# Shaping a nanobody against a RelE/ParE family toxin

The target is a type II toxin-antitoxin system RelE/ParE family toxin from Sphaerotilaceae.

Target sequence: MRARWTREARAQLKHQVHYLAERNRQAADRLYLDAHAAADLIARHPEFGRPIDPRVREWGIGREKRYLLRYVPKALVVDIVEFWHTAQERSLPA

Starting nanobody, numbered sequentially along the chain: QVQLQESGGGLVQAGGSLRLSCAASGSISSSVPMGWYRQAPGKQREFVAISYSDQIRYAGSVKGRFTISRDNAKNTVYLQMNSLEPEDTAVYYCNVFKNSREYWGQGTQVTVSA

The predicted pose of the binder on its target:
């Protein structure tokens, strides 16, 4: 099974990476790679994520699950539909 | 390219324990998934365990008996296997999923005799 990023999910990832890069370029590069690696892992094992409704599952990225990847398993692909910072109101990475 | 070196396999009687180790070349952060798969003779390679940050998953057939752990300072993942059964006999492979690429070790044989 392959991961397929929606336009919105790609934009969300880009926004988070650019925001982090202004403060820590190395961490931003790691986030970009980790997000894609997580999507590929989830496409291989769609059952790993926690169900949040009948169609959508959620998988954490990074320390303390700082970022979340939401996805919808389908017959031949896994659609990555959202990418979120779990505590945007809590704090941003330094 | 990540290189993986497994160790700790061997022959053990049913009910026994073994600890597998897999050292990875280069720096591997906790956000790089590391795990174990196994392949018994005549069967497909199957998932055993994965460690990804604070998220750990096990195959149902090994849950409660096997424990995955990591030492990130040593770039090493471990598989503690307790209460071994003859059905656990397989070649165990270390797996790293980095930069959207899979890397596999050469495998280490685990044989559980009745």
């Amino acid at each position: 099974m392959r991961a397929r990023w929606t336009r919105e999910a790609r934009a969300q990832l880009k926004h988070q990476v650019h925001y982090l890069a202004e403060r820590n370029r190395q961490a931003a590069d790691r986030l970009y790679l980790d997000a894609h690696a997580a999507a590929d892992l989830i496409a291989r094992h769609p059952e790993f994520g926690r169900p949040i409704d009948p169609r959508v599952r959620e998988w954490g990225i990074g320390r303390e699950k700082r970022y979340l990847l939401r996805y919808v398993p389908k017959a031949l692909v896994v659609d990555i539909v959202e990418f979120w910072h779990t505590a945007q109101e809590r704090s941003l990475p330094a | 390219q990540v290189q993986l070196q497994e160790s700790g396999g061997g022959l053990v009687q049913a009910g026994g324990s073994l600890r597998l180790s897999c050292a990875a070349s280069g720096s591997i952060s906790s956000s790089v998934p590391m795990g174990w798969y196994r392949q018994a003779p005549g069967k497909q390679r199957e998932f055993v365990a994965i460690s990804y940050s604070d998220q750990i998953r096990y195959a149902g057939s090994v849950k409660g008996r096997f424990t995955i752990s990591r030492d990130n300072a040593k770039n090493t993942v471990y598989l503690q296997m307790n209460s071994l059964e003859p059905e656990d006999t397989a070649v165990y492979y270390c797996n790293v999923f980095k930069n959207s690429r899979e890397y596999w070790g050469q495998g280490t044989q685990v044989t559980v005799s009745a």

Nothing here is measured in the laboratory: all structures and effects on binding are computed predictions.

## Trial 1: Y52W, D54Q, R57S, S100T

Together, Y52W, D54Q and R57S in CDR2 and S100T in CDR3 are predicted to be severely damaging. In the starting binder, Y52 rests against target W59 and I61, while D54 only grazes the target. Binder R57 lies against target F48 and W59 and hydrogen-bonds to the F48 backbone, and S100 bonds to target D40. The variant has no reliable pose. A bulkier ring at 52 or a much shorter chain at 57 could disturb the fit, but neither is tested alone.

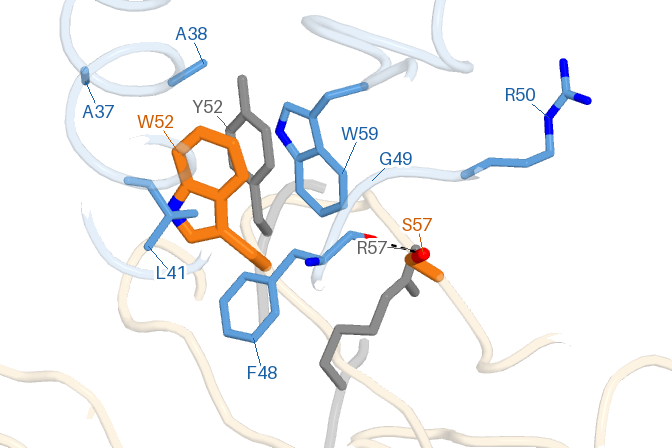
Y52W and R57S near target L41, F48 and W59, with old side chains in gray, new ones in orange and target residues in blue. Each close-up shows one of several predicted models, with close polar atoms joined by dashes; the description keeps to bonds found in a majority of the models.

## Trial 2: Q55L

The single CDR2 substitution Q55L is far inferior by the score. Binder Q55 lies along target W59, G60 and K65 and hydrogen-bonds to the G60 backbone. Leucine is similar in size but cannot make that bond, and the binder can no longer be placed with confidence. The amide probably anchors CDR2 to the target's exposed main chain.

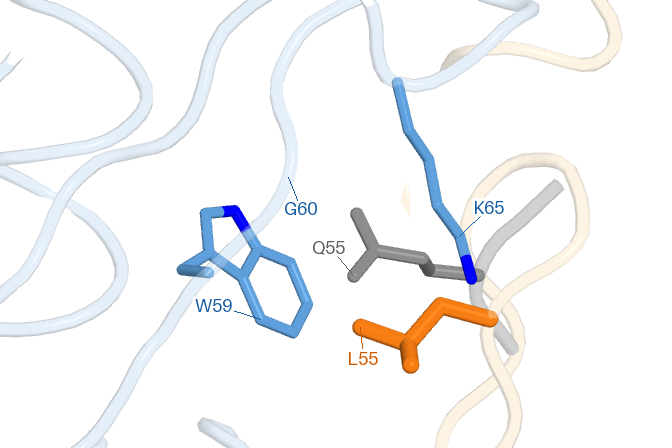
Q55L beside target W59, G60 and K65.

## Trial 3: R57I, F97I

Pairing R57I in CDR2 with F97I in CDR3 is predicted to be highly advantageous. Binder I57 gives up arginine's backbone bond but stays against target F48 and W59, aromatic residues that suit a nonpolar partner. Binder I97 keeps the contacts with target D40, L41 and R44 and releases A37, which binder P33 now touches instead of L41. Compact hydrophobic side chains may seat the binder better, though the credit cannot be divided. Both substitutions carry forward.

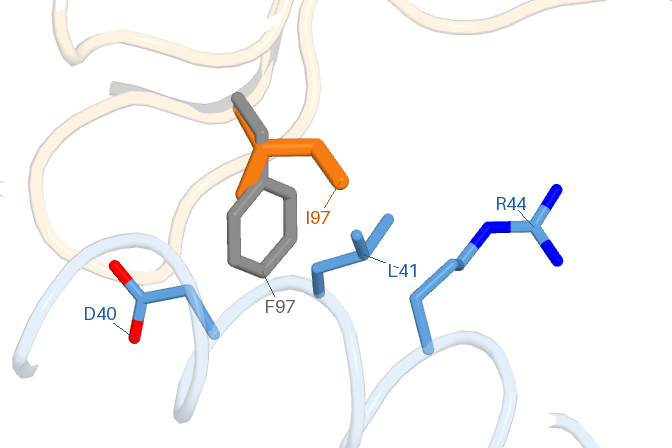
F97I among target D40, L41 and R44, with the old binder laid onto the new pose.

## Trial 4: P33Y, Q55S

With P33Y in CDR1 and Q55S, the design is far inferior by the score to the best design so far. Binder P33 sits on target A37, whereas the larger tyrosine meets L41. Serine 55 bonds to target K65 in place of glutamine's bonds to the G60 and G62 backbone, and neighboring binder D54 loses its bond to the target R63 backbone. Serine is probably too short to replace glutamine, although the tyrosine may also contribute.

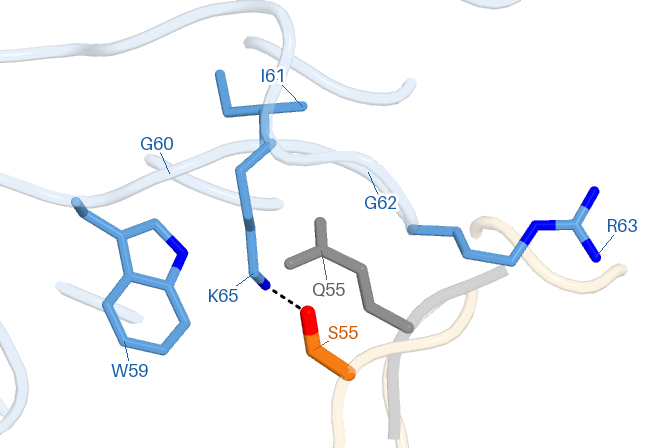
Q55S near target G60, G62, R63 and K65.

## Trial 5: S31R, I50F, S53T, Q55S

The combination of S31R, I50F, S53T and Q55S is predicted to be very damaging. Before the change, binder S31 and S53 hydrogen-bond to target D34, I50 touches target L41, and Q55 holds the target backbone. No dependable pose emerges afterward. Three positions grow while the glutamine is removed again, so crowding and lost hydrogen bonds are both plausible causes.

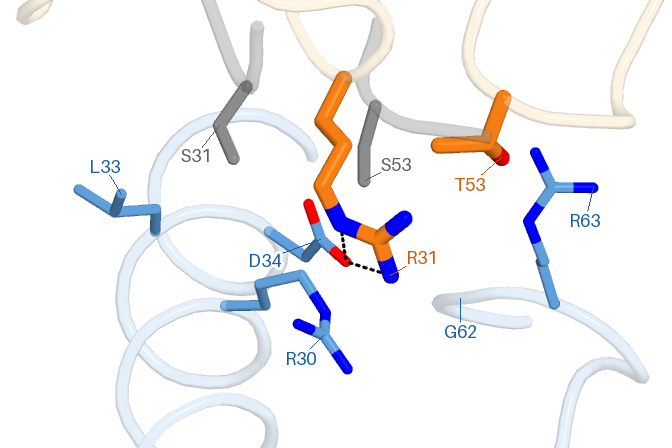
S31R and S53T near target R30, L33 and D34.

## Trial 6: S53W

On its own, S53W in CDR2 is inferior by the score. Binder S53 hydrogen-bonds to target D34, while tryptophan lies against target G62 and R63 and the pose shifts. New contacts form around target F48 and W59, but binder S31 and P33 lose their hold on the target helix at L33, D34 and A37. The large ring seems to draw the binder away from that helix.

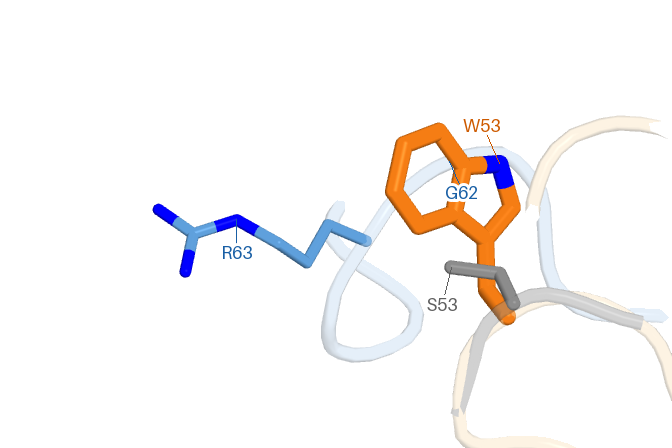
S53W beside target G62 and R63, with the old binder laid onto the new pose.

## Trial 7: S100T

S100T is predicted to be damaging. Binder S100 bonds to target D40 through both backbone and side chain, and threonine keeps only the backbone bond. Nearby, binder I97 loses contact with target D40 and L41. Since threonine still has a hydroxyl, the likely difficulty is its branched shape, which may disturb how CDR3 sits against the helix.

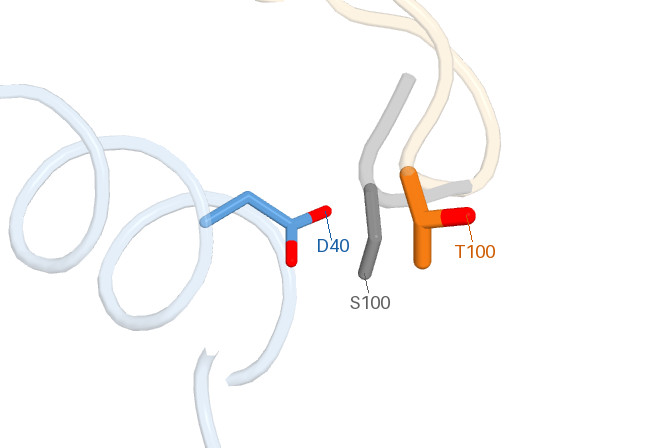
S100T beside target D40.

## Trial 8: Y52N, Q55F

Y52N with Q55F gives a design that is far inferior by the score. Binder Y52 covers target A38 and L41 and hydrogen-bonds to W59, but asparagine finds no stable contact. Phenylalanine 55 reaches target L41 and W59, at the cost of glutamine's backbone bonds. Moving the ring from 52 to 55 apparently fails to preserve the job of either position.

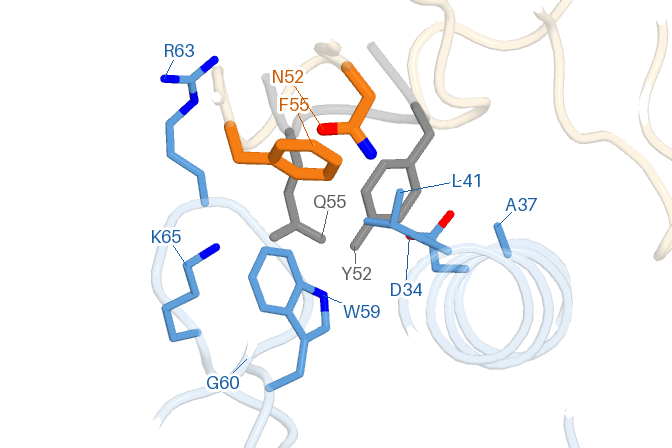
Y52N and Q55F near target A37, L41, W59 and G60.

## Trial 9: E102D

Shortening the CDR3 acid with E102D is predicted to be advantageous. Both glutamate and aspartate lie against target R44 and form a salt bridge with it, so the direct contacts do not explain the gain. The backbone of binder S100 now also bonds to R44, while binder Y37 leaves R44 and I97 leaves target L41. The shorter acid may hold the arginine closer to the loop. E102D joins the best design so far.

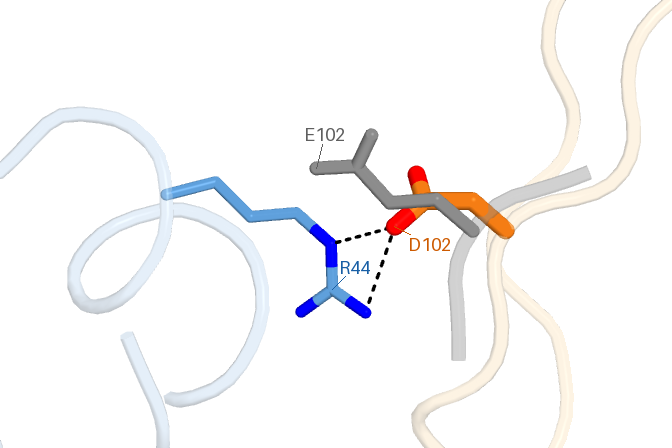
E102D beside target R44.

## Trial 10: Y52F, D54E

Y52F and D54E together are predicted to be tolerated, with essentially no change. Without its hydroxyl, the binder's ring at 52 touches target W59 instead of bonding to it, and stays on A38 and L41. Binder E54 trades a bond to the target R63 backbone for a salt bridge with that arginine. These may be even exchanges, or opposing effects may cancel. Neither substitution is kept from this trial.

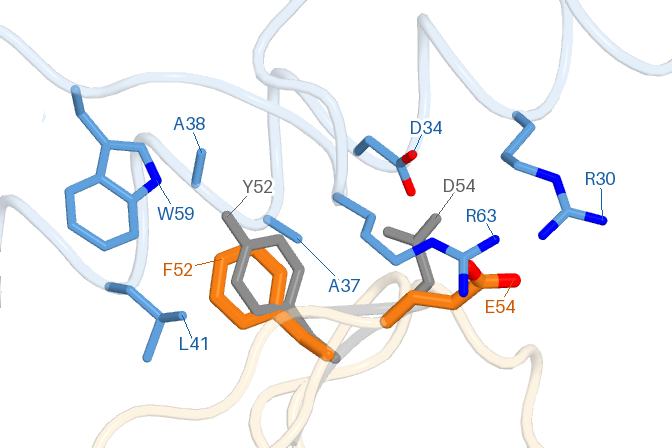
Y52F and D54E near target A38, L41, W59 and R63.

## Trial 11: S29Y, Y52F, S53R, K98L

The set S29Y, Y52F, S53R and K98L is superior by the score. In CDR1, binder Y29 rests on target L33, which serine scarcely reached. Binder F52 spreads across target D34, A37, A38, L41, W59 and I61, a mostly nonpolar surface between helix and strand. Binder R53 replaces serine's hydrogen bond to target D34 with a salt bridge. Position 98 has no lasting target contact before or after. Wider packing and charge pairing plausibly help, but no substitution is isolated. All four carry forward.

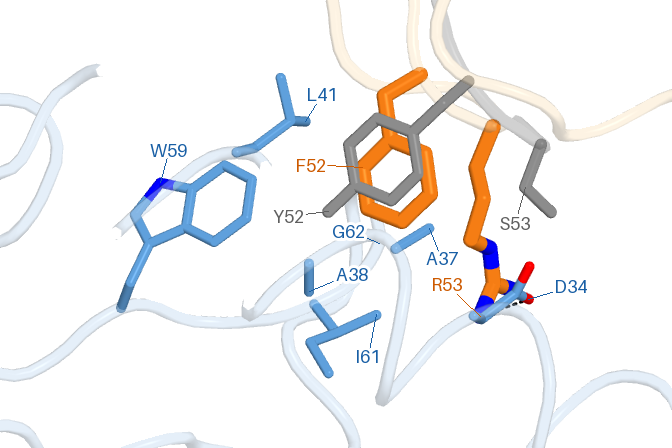
Y52F and S53R among target D34, A37, A38, L41, W59 and I61.

## Trial 12: S100A, R101P

In CDR3, S100A with R101P is predicted to be damaging. Binder S100 makes backbone bonds to target D40 and R44 and a side-chain bond to D40, while R101 only brushes R44. Neither replacement keeps a stable contact. Alanine has the same backbone groups as serine, so the loss of those bonds suggests a reshaped loop, perhaps imposed by proline.

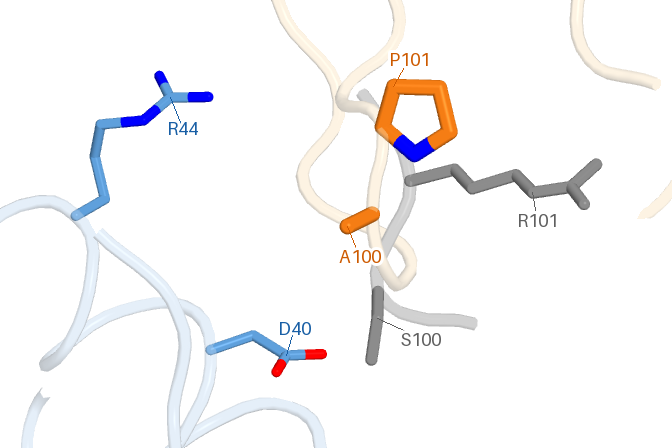
S100A and R101P near target D40 and R44.

## Trial 13: P33D, D102H

P33D plus D102H is far inferior by the score. Binder P33 lies on target A37 and L41, and D102 pairs with target R44. The variant cannot be positioned reliably. Aspartate would put charge against a nonpolar patch, and histidine removes the arginine's acidic partner, so either could be responsible.

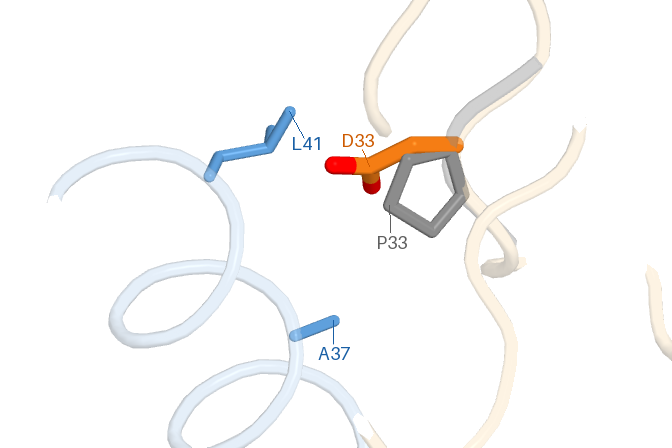
P33D near target A37 and L41, with the variant laid onto the earlier design's pose.

## Trial 14: F52L

F52L is predicted to be damaging. Of the broad surface under binder F52, leucine retains only target A37 and A38. Binder S31 also loses its bond to target D34, and binder R53 comes close to the like charge of target R30. Hydrophobicity alone appears insufficient here: the ring's length and flat face probably let it span helix and strand.

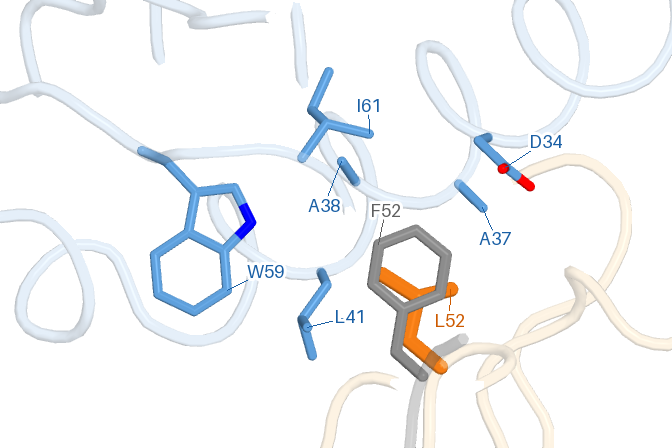
F52L among target D34, A37, A38, L41, W59 and I61.

## Trial 15: I57V, I97N

Combining I57V and I97N is predicted to be severely damaging. The shorter binder V57 keeps target F48 but loses W59. Binder N97 leaves target L41 and only skims D40 and R44. New hydrogen bonds from binder Y37 and N95 to target R44 evidently do not compensate for reduced packing at both sites.

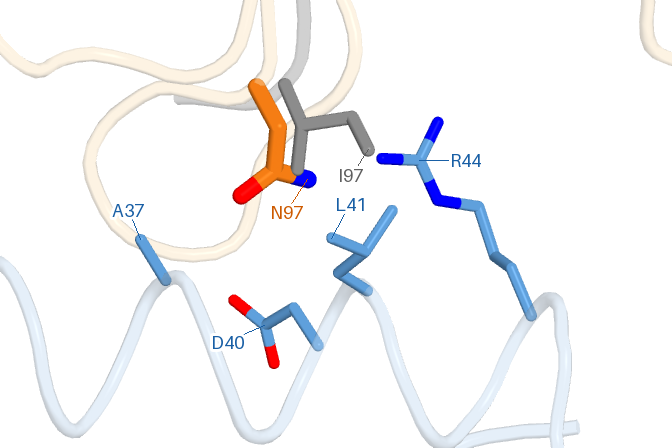
I97N near target A37, D40, L41 and R44.

## Trial 16: S30Y, Q55L, I97Q, S100N

The variant carrying S30Y, Q55L, I97Q and S100N is far inferior by the score. Binder Y30 finds no stable partner. Binder Q97 keeps isoleucine's contacts and adds a bond to the target A37 backbone, and N100 retains the backbone bonds to target D40 and R44. Binder L55, however, touches only target W59, and both it and binder D54 lose their backbone bonds to the target. Given trial 2, Q55L is the leading suspect, though the others may contribute.

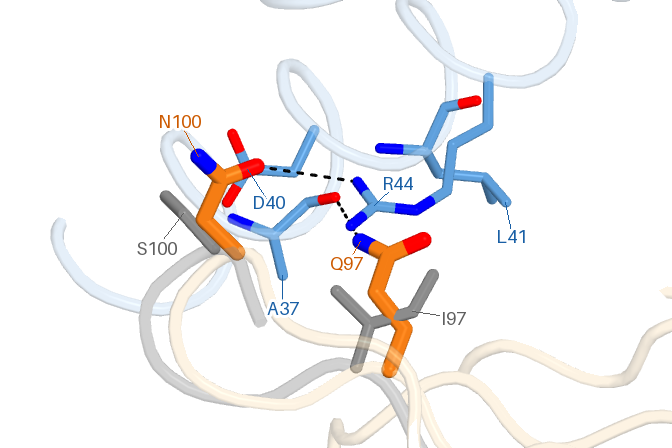
I97Q and S100N near target A37, D40, L41 and R44.

## Trial 17: Y29F, F52H

Y29F with F52H is inferior by the score. Binder F29 no longer holds target L33, and H52 touches only target A37. As with F52L, the bond from binder S31 to target D34 disappears and binder R53 approaches target R30. A smaller, more polar ring seems a poor match for the nonpolar surface, although the change at 29 may share the cost.

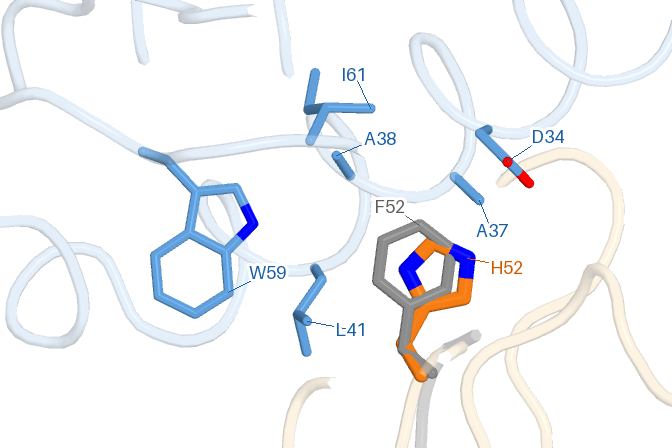
F52H among target D34, A37, A38, L41, W59 and I61.

## Trial 18: S100G, R101I

S100G and R101I are predicted to be tolerated, leaving the design about level, and are not carried forward. Binder G100 has no hydroxyl yet keeps the backbone bonds to target D40 and R44. Binder I101, like arginine, only grazes R44. Read alongside trials 7 and 12, this suggests that the loop's shape and backbone bonding matter more than serine's side-chain bond.

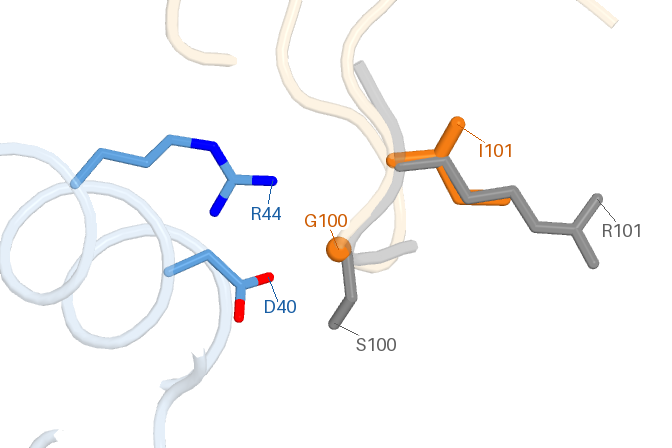
S100G and R101I near target D40 and R44.

## Trial 19: I97N

I97N alone is predicted to be damaging. Asparagine at this binder position again loses target L41 and hardly reaches D40 or R44, and the backbone bonds from binder S100 to both disappear. Isoleucine therefore seems to support the loop as well as cover the helix. The loss is smaller than in trial 15, implying that I57V adds a cost there.

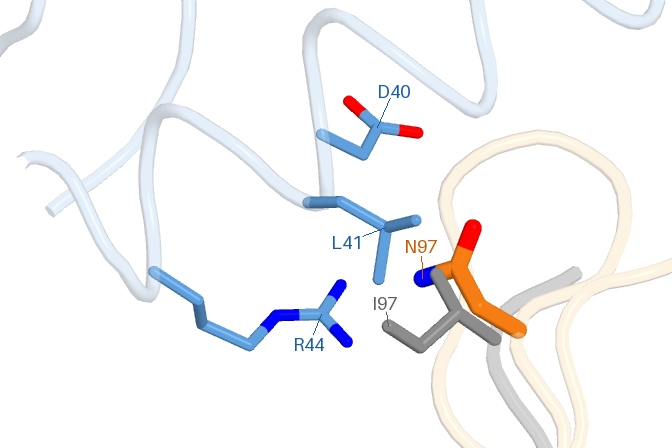
I97N beside target D40, L41 and R44.

## The best design and what the target wants

The best design overall comes from trial 11 and carries S29Y, Y52F, S53R, R57I, F97I, K98L and E102D. It is far superior to the start by the score, and its interface is modelled with confidence.

Final sequence: QVQLQESGGGLVQAGGSLRLSCAASGSIYSSVPMGWYRQAPGKQREFVAISFRDQIIYAGSVKGRFTISRDNAKNTVYLQMNSLEPEDTAVYYCNVILNSRDYWGQGTQVTVSA

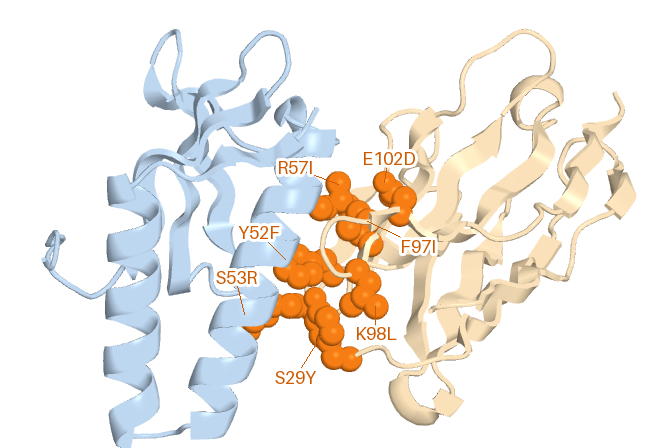
The whole final complex, with the target in pale blue, the binder in pale orange and side chains that differ from the start as orange spheres.

The predictions favor close nonpolar packing at the center of the interface. Binder position 52 suits phenylalanine or tyrosine, covering the surface around target A38, L41 and W59. Isoleucine suits binder 57, against target F48 and W59, and binder 97, against target D40, L41 and R44. Binder P33 and I50 complete the packing around L41, and Y29 extends it to target L33.

Around this center, the predictions favor polar groups of the right length. Binder Q55 bonds to the target backbone at G60 and G62, and every variant replacing it fares far worse. Aspartate is preferred over glutamate at binder 102, opposite target R44. Binder S31 and R53 engage target D34, though the arginine's benefit is never isolated. Binder 100 accepts serine or glycine, with its backbone bonded to target D40 and R44.

The predictions argue against losing the glutamine at binder 55, and against leucine at 52, tryptophan at 53, asparagine at 97 and threonine at 100. On evidence from combined substitutions only, they also discourage small polar residues at 52, valine at 57, tyrosine or aspartate at 33, proline at 101 and removal of the acid at 102.